User: How can a nanobody grip a patch where greasy side chains sit among aspartates and exposed backbone? The target is a bacterial iron-sulfur cluster assembly accessory protein.

Target: MGNQTLHITESAKSRISLMREKKDDPSLNLRVTVNGGGCAGYEIELAFDNAVSKEDTVFEGCVVTDDISLDLIKDSKIDFVTSTMGEEFKVLNPNAVSQCGCGTSFSL

Starting nanobody: QVQLVESGGGLVRTGGSLRLSCAASGSGLRAVRHKWYRQAPGLQREWIATIYFSGDTSYASSVEGRFTGSRENEETVYLYLNNLEPEDTAVYYCEVFSLFNRQYYWGQGTQVTVSS

The two are predicted to dock like this:
């Protein structure tokens, strides 16, 4: 599968570092998982964990995803944004045919 | 529930061709990766092809150049078996991974027999 990657913004890296400090766990990564479901048929699940398996790839030392999920979100931008609705990570998938406004559900 | 059926096997002469089908169905199906395996009598199951969501494919060296996988849609993939040899005799299995519940599904297999 070619040379595919995730693009992690400085805002996202900074927020992950803050979460590591807040949880007193410097090994935490932001895990990005794609599941079936959601308004557009696929849904992004975001969680912090420190487990890394052989099927996982770690990007820039702080974001982890499994090989199945990576197929569906390759070349995505992982960002952390602040809005009037609050603070959240967003996954912007250039391969998506449609996305819900929050960026957590998409179709391919 | 995902239901998976392989078909298209049969008896064929050396040098012949077959097309195998793997049809998966189910409510909320998100089948995003298909693999083909085969198992000859007395041998361990052998991976032979992967068909990715995009339609890209990869093959074991034992079949590369002779077998071609393709994706019709999320539910159906094919494996074209060309220039068959007696050593290709096996039961061929399709594995599908569904993101609906992140589970693997296997069919019961389809028999391919290549005669001299």
């Amino acid at each position: 599968m070619g040379n595919q990657t995730l693009h992690i913004t400085e805002s996202a890296k900074s927020r992950i570092s803050l979460m590591r400090e807040k949880k007193d766990d410097p090994s935490l990564n932001l895990r990005v998982t794609v599941n079936g479901g959601g308004c557009a048929g696929y849904e992004i699940e975001l969680a912090f964990d420190n487990a890394v398996s052989k099927e996982d790839t770690v990007f820039e030392g702080c974001v982890v995803t499994d090989d199945i999920s990576l197929d569906l979100i390759k070349d995505s931008k992982i960002d952390f944004v602040t809005s009037t609705m609050g603070e959240e990570f967003k996954v912007l998938n250039p391969n998506a045919v449609s996305q819900c406004g929050c960026g957590t559900s998409f179709s391919l | 529930q995902v239901q998976l059926v392989e078909s298209g096997g049969g008896l064929v002469r050396t040098g012949g061709s077959l097309r195998l089908s793997c049809a998966a169905s189910g409510s909320g199906l998100r089948a995003v990766r298909h693999k083909w395996y085969r198992q000859a009598p007395g041998l361990q199951r052998e991976w032979i092809a992967t068909i990715y969501f995009s339609g890209d494919t990869s093959y074991a060296s034992s079949v590369e150049g002779r077998f071609t996988g393709s994706r019709e849609n999320e539910e159906t993939v094919y494996l074209y078996l060309n220039n068959l040899e007696p050593e290709d005799t096996a039961v061929y299995y399709c594995e599908v991974f569904s993101l609906f519940n992140r589970q693997y599904y296997w069919g019961q297999g389809t028999q391919v027999t290549v005669s001299s």

Advisor: It has to cover nonpolar surface while giving partners to any polar groups it shields from water. All structures and outcomes here are computed, not measured. Numbering is sequential along each chain and follows no antibody scheme.

User: What does Y52N/F97Y/R102K do to the binder?

Advisor: Predicted binding is about unchanged, so the start remains the running best. In CDR3, Lys102 keeps arginine's hydrogen bond to target Asn35 but loses Val34, Asp66 and Ser69, while Tyr97 still meets target Ile68. In CDR2, position 52 shifts from target Met1 to Asp71, and new hydrogen bonding from binder Ser54 to that aspartate may offset the losses.

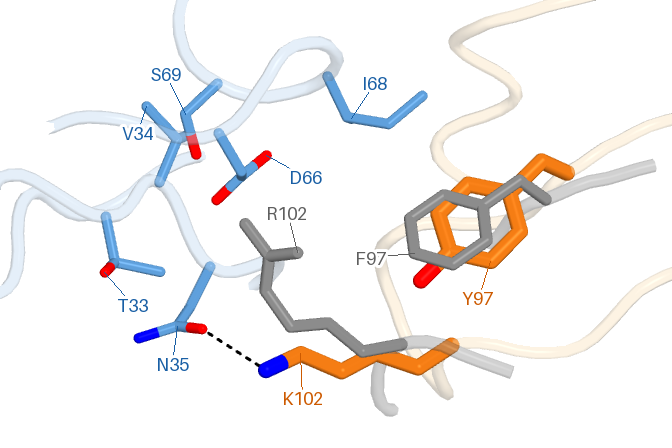
R102K and F97Y near target Asn35, Asp66 and Ile68, with old side chains gray, new ones orange and target residues blue. Each close-up shows one of several predicted models, with close polar atoms joined by dashes; a bond that most other predictions lack is treated as absent in the text.

User: And R30Y/L99Y?

Advisor: The modelled interface deteriorates. In CDR1, Arg30 normally hydrogen-bonds to the backbone of target Gly41, while binder Leu99 nestles among target Val34, Tyr42, Ile68 and Leu72. Tyrosine may fit poorly there, but the variant cannot be placed reliably, so the cause stays open.

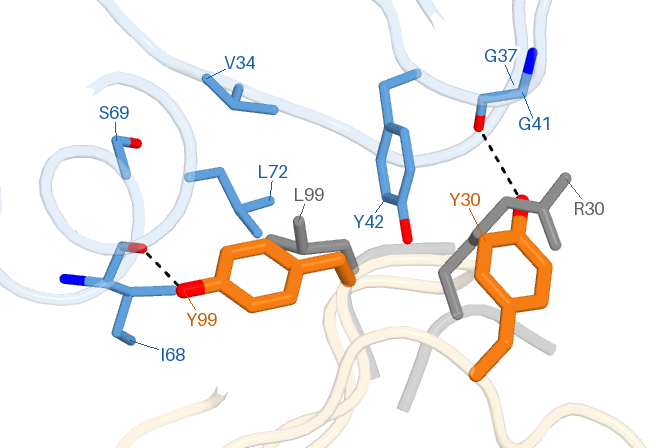
L99Y and R30Y near target Val34, Gly41 and Tyr42.

User: What about V32L/R33S/F100K?

Advisor: This is predicted to diminish binding, and no dependable structure emerges. Serine cannot reproduce binder Arg33's salt bridge to target Asp67, a plausible cost. However, the variant also replaces binder Val32, which rests against target Tyr42 and Leu72, and binder Phe100, which grazes target Gly36.

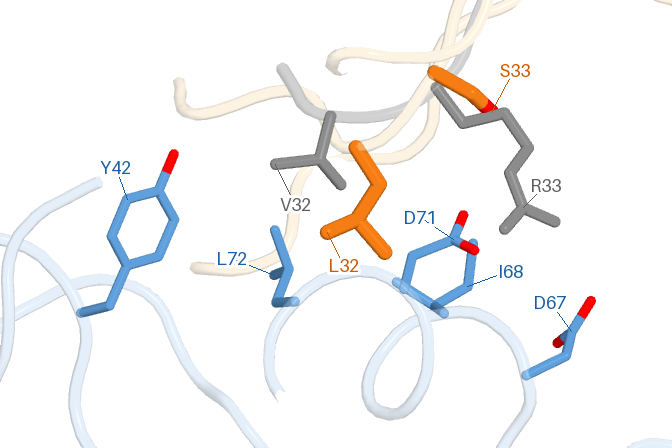
V32L and R33S laid onto the earlier pose, near target Tyr42, Asp67 and Ile68.

User: How does R30L/R33K fare?

Advisor: The modelled interface improves, making this the running best. Binder Lys33 keeps the salt bridge to target Asp67 and the contact with Ile68, whereas binder Leu30 gives up arginine's backbone hydrogen bond. Binder Tyr52 gains a hydrogen bond to target Asp67, and binder Val32 shifts from target Leu72 to Ile68. The shorter lysine may let its neighbors settle differently, though neither substitution is tested alone.

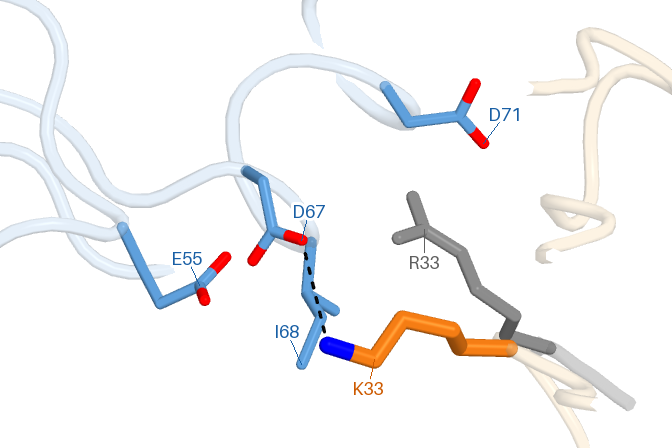
R33K near target Asp67, Ile68 and Asp71.

User: What happens on adding S58D/F97I?

Advisor: The computed effect is roughly neutral, and neither is kept. Binder position 58 has no stable target contact either way, and binder Ile97 lies against target Ile68 as phenylalanine does, suggesting that this contact needs no aromatic ring.

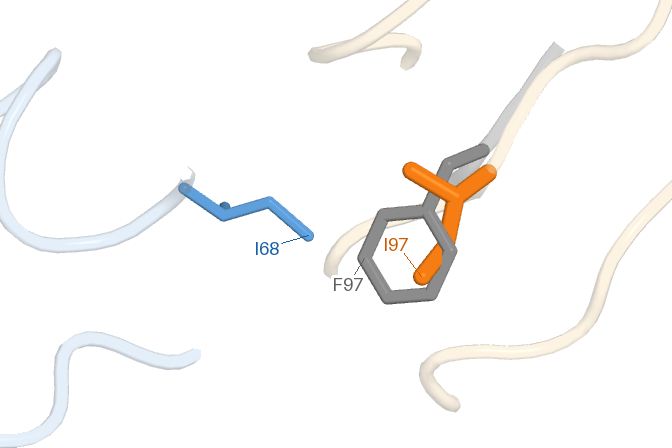
F97I beside target Ile68.

User: And Y52R/L99F?

Advisor: The pair is computed to be strongly unfavorable, with no trustworthy placement. In the running best, Tyr52 lies against target Asp67 and Asp71, and binder Leu99 fits against target Val34, Asn35, Gly36 and Tyr42. Arginine's charge would seem to suit the aspartates, but it may not replace the ring's packing, or phenylalanine may crowd the leucine site.

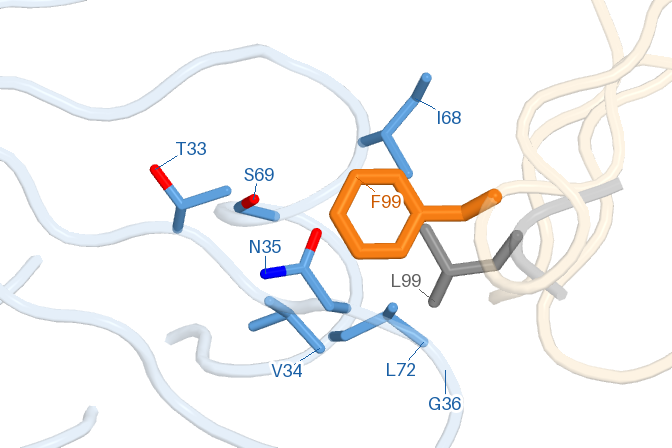
L99F laid onto the earlier pose, near target Val34, Asn35 and Gly36.

User: What does V32M do alone?

Advisor: It is predicted to diminish binding. Binder Val32 rests on target Ile68, whereas methionine finds no lasting contact. A new salt bridge from binder Lys35 to target Glu55 apparently does not compensate. A compact, branched side chain seems to suit this spot better than a long, flexible one.

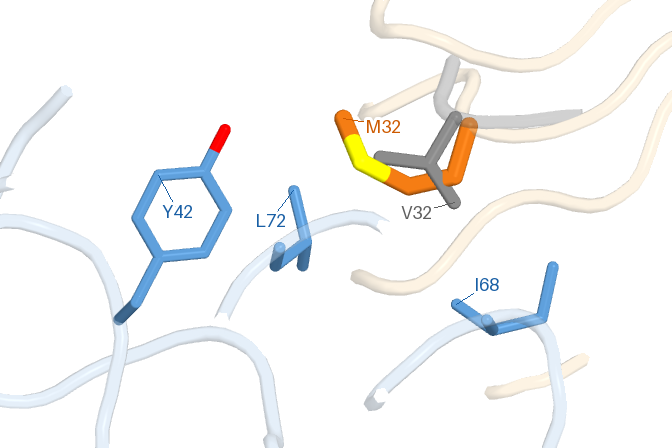
V32M near target Tyr42, Ile68 and Leu72.

User: How about K33L/R102Y?

Advisor: The modelled interface deteriorates sharply, leaving the variant's position uncertain. Binder Lys33 normally pairs with target Asp67, and binder Arg102 with target Asp66. Neutral replacements cannot form those salt bridges, which probably matters, although their separate costs are unknown.

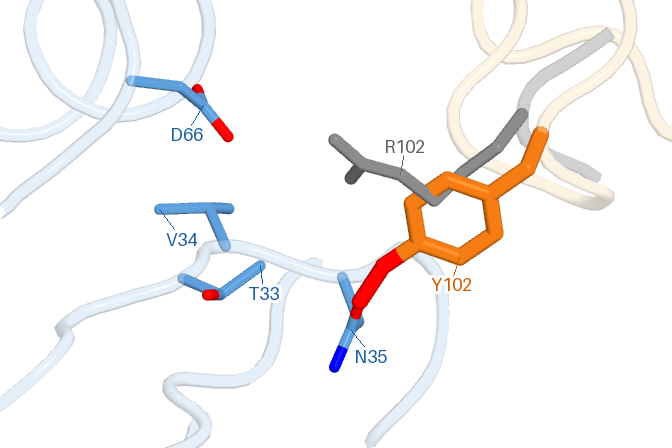
R102Y near target Val34, Asn35 and Asp66.

User: And T57I?

Advisor: Predicted binding holds about level, so threonine stays. Neither residue at this CDR2 position makes a persistent contact with the target here, consistent with the lack of effect.

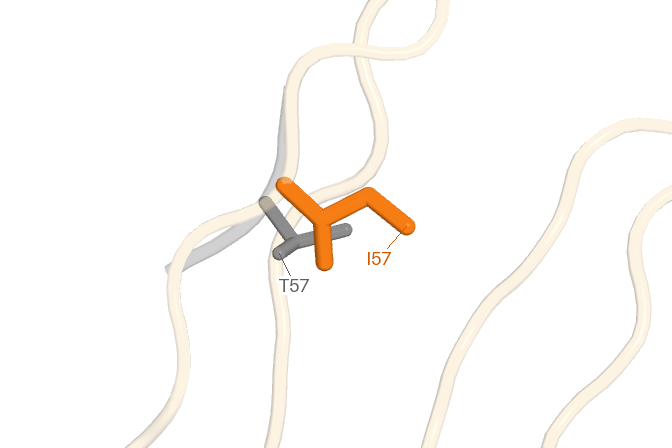
T57I, with no target residue close enough to draw.

User: What comes of F53W/D56M?

Advisor: The modelled interface is about as good as before, and the running best stands. Like phenylalanine, binder Trp53 covers target Leu72 and Leu108, so a larger ring appears to fit. Binder Met56 loses aspartate's hydrogen bond to target Gln4 and salt bridge to Lys74, but also removes a negative charge near target Asp71. These effects may cancel.

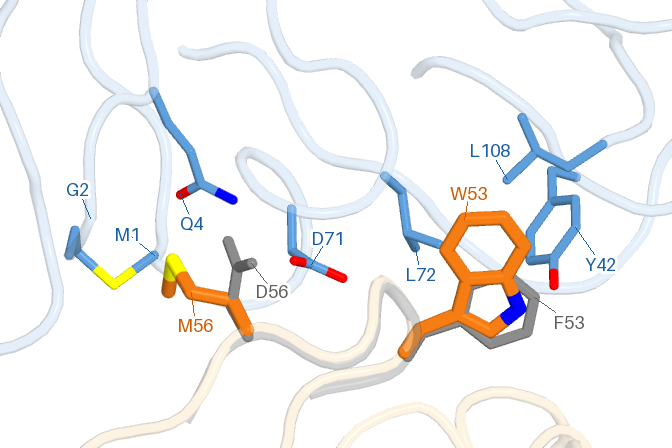
F53W and D56M near target Gln4, Asp71, Leu72 and Leu108.

User: And Y52K/F53Y?

Advisor: Predicted binding falls steeply, and no reliable complex emerges. Binder Lys52 removes the ring lying against target Asp67 and Asp71, while binder Tyr53 adds a hydroxyl to a ring that normally covers target leucines. Lost packing or a buried polar group could be responsible.

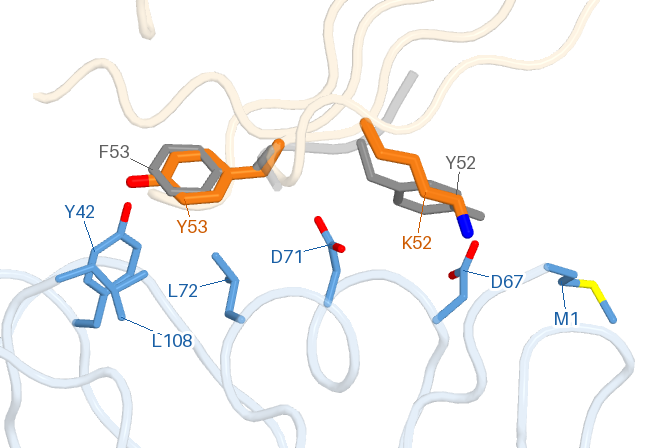
F53Y and Y52K near target Asp67, Asp71, Leu72 and Leu108.

User: What about Y52F/L99D?

Advisor: This is computed to be highly unfavorable, with an uncertain bound arrangement. Binder Phe52 lacks the hydroxyl that bonds to target Asp67. Binder Asp99 would bring a charge to the nonpolar surface of target Val34 and Tyr42, where shedding its water is probably costly. Either could contribute.

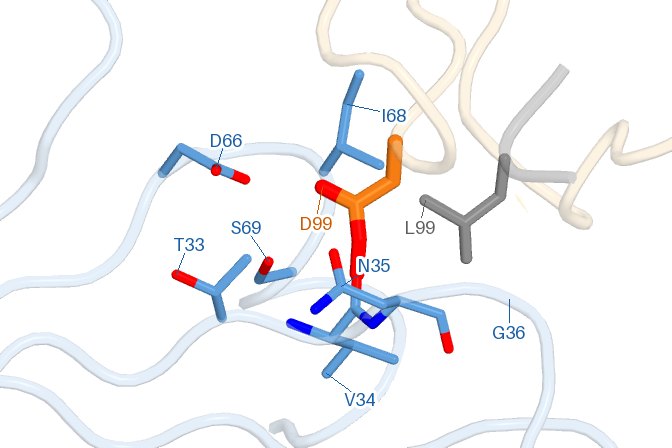
L99D near target Val34, Asn35, Gly36 and Asp66.

User: How does L30R/L99I/Y104G fare?

Advisor: It is predicted to boost binding and becomes the running best. Restored binder Arg30 hydrogen-bonds to target Tyr42 and the Gly41 backbone. Binder Ile99 covers the same residues as leucine, though without the backbone hydrogen bond to target Gly36. CDR3 position 104 has no stable target contact before or after. Arginine's bonds offer a plausible explanation, but the credit cannot be divided.

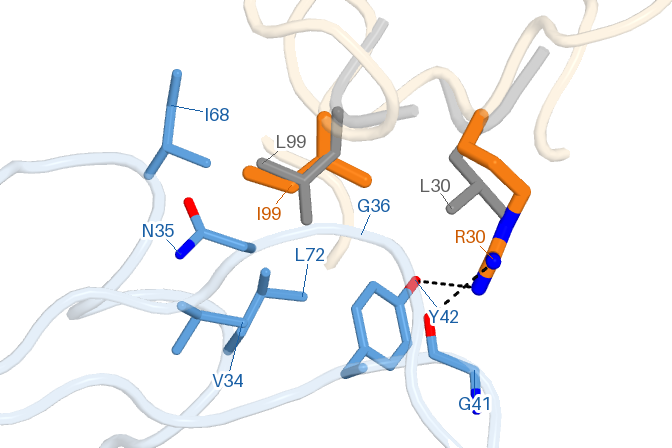
L99I and L30R near target Val34, Gly36, Gly41 and Tyr42.

User: What does F97I do in this background?

Advisor: The modelled interface improves, and the substitution is carried forward. Binder Ile97 now only brushes target Ile68, while binder Val32 gains target Leu72 and binder Ile99 loses target Val34. These contacts do not clearly explain the gain. The same substitution is neutral alongside S58D in the earlier background, so its value seems to depend on context.

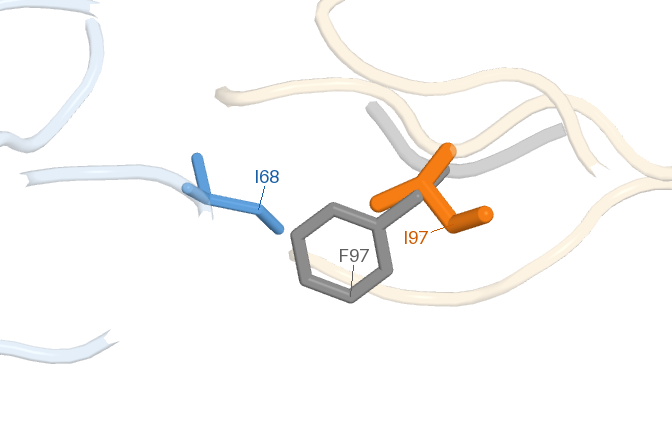
F97I beside target Ile68.

User: And F53I/S58M/R102S?

Advisor: The set is predicted to diminish binding greatly, and cannot be positioned with confidence. Serine lacks the reach and charge with which binder Arg102 engages target Val34, Asp66 and Ser69. Binder Ile53 also removes the ring covering target Leu72 and Leu108. Both seem likelier causes than replacing binder Ser58, which merely skims target Met1.

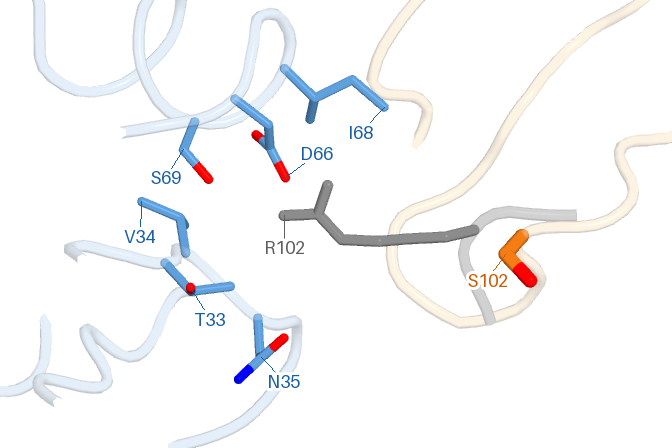
R102S laid onto the earlier pose, near target Val34, Asp66 and Ser69.

User: What about V32M/T57I?

Advisor: The modelled interface deteriorates markedly. Binder Met32 still contacts target Ile68 and Leu72, but binder Phe53 loses target Leu108. In the running best, Thr57 now shares a backbone hydrogen bond with target Met1, which isoleucine fails to keep. V32M is unfavorable alone earlier, and T57I may add a cost in this background by shifting CDR2.

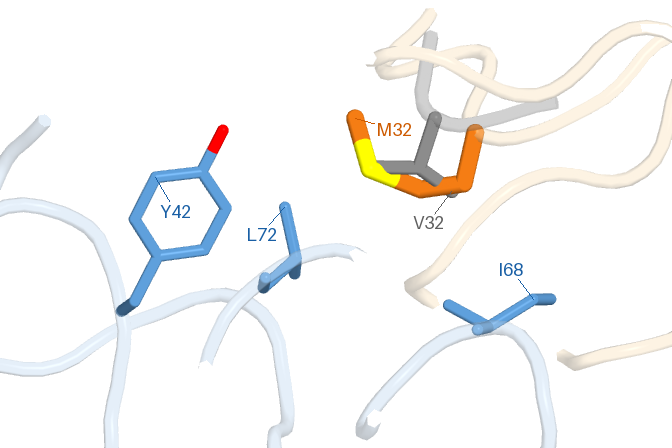
V32M near target Tyr42, Ile68 and Leu72.

User: Which design is best overall?

Advisor: The one carrying R33K/F97I/L99I/Y104G relative to the start. Its predicted binding is far better, though confidence in the modelled interface is moderate.

Final nanobody: QVQLVESGGGLVRTGGSLRLSCAASGSGLRAVKHKWYRQAPGLQREWIATIYFSGDTSYASSVEGRFTGSRENEETVYLYLNNLEPEDTAVYYCEVISIFNRQGYWGQGTQVTVSS

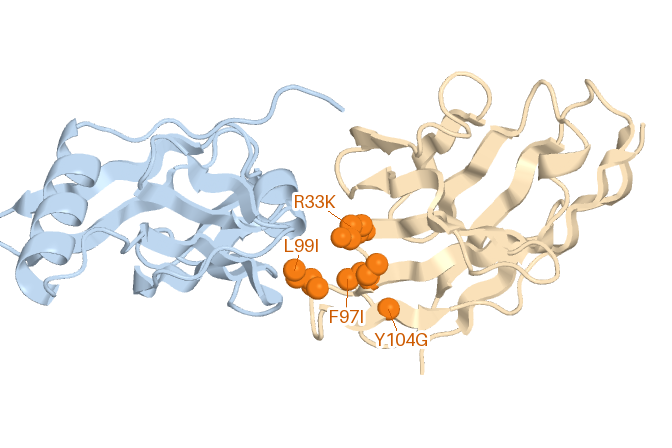
The final complex, with the target pale blue, the binder pale orange and side chains that differ from the start as orange spheres.

User: What does this target want from a binder?

Advisor: The predictions favor positive side chains facing its aspartates: binder Lys33 at target Asp67, and binder Arg102 at target Asp66. Lysine at 102 is tolerated in one combination despite losing that bridge. Binder Arg30 reaches the target's Gly41 backbone, though leucine also appears there in an improved variant.

On the nonpolar surface, they favor compact aliphatic residues: binder Val32 against target Ile68 and Leu72, isoleucine or leucine at binder 99 against target Tyr42, and, in the final background, isoleucine at binder 97. In CDR2, phenylalanine or tryptophan at 53 covers target Leu72 and Leu108, while binder Tyr52 and Ser54 hydrogen-bond to target Asp67 and Asp71, respectively.

The predictions disfavor methionine at binder 32. They also go against variants with neutral residues at 33 or 102, aromatic or acidic ones at 99, positive ones at 52, or tyrosine or isoleucine at 53, although these warnings rest on combined substitutions and are less certain for any single position.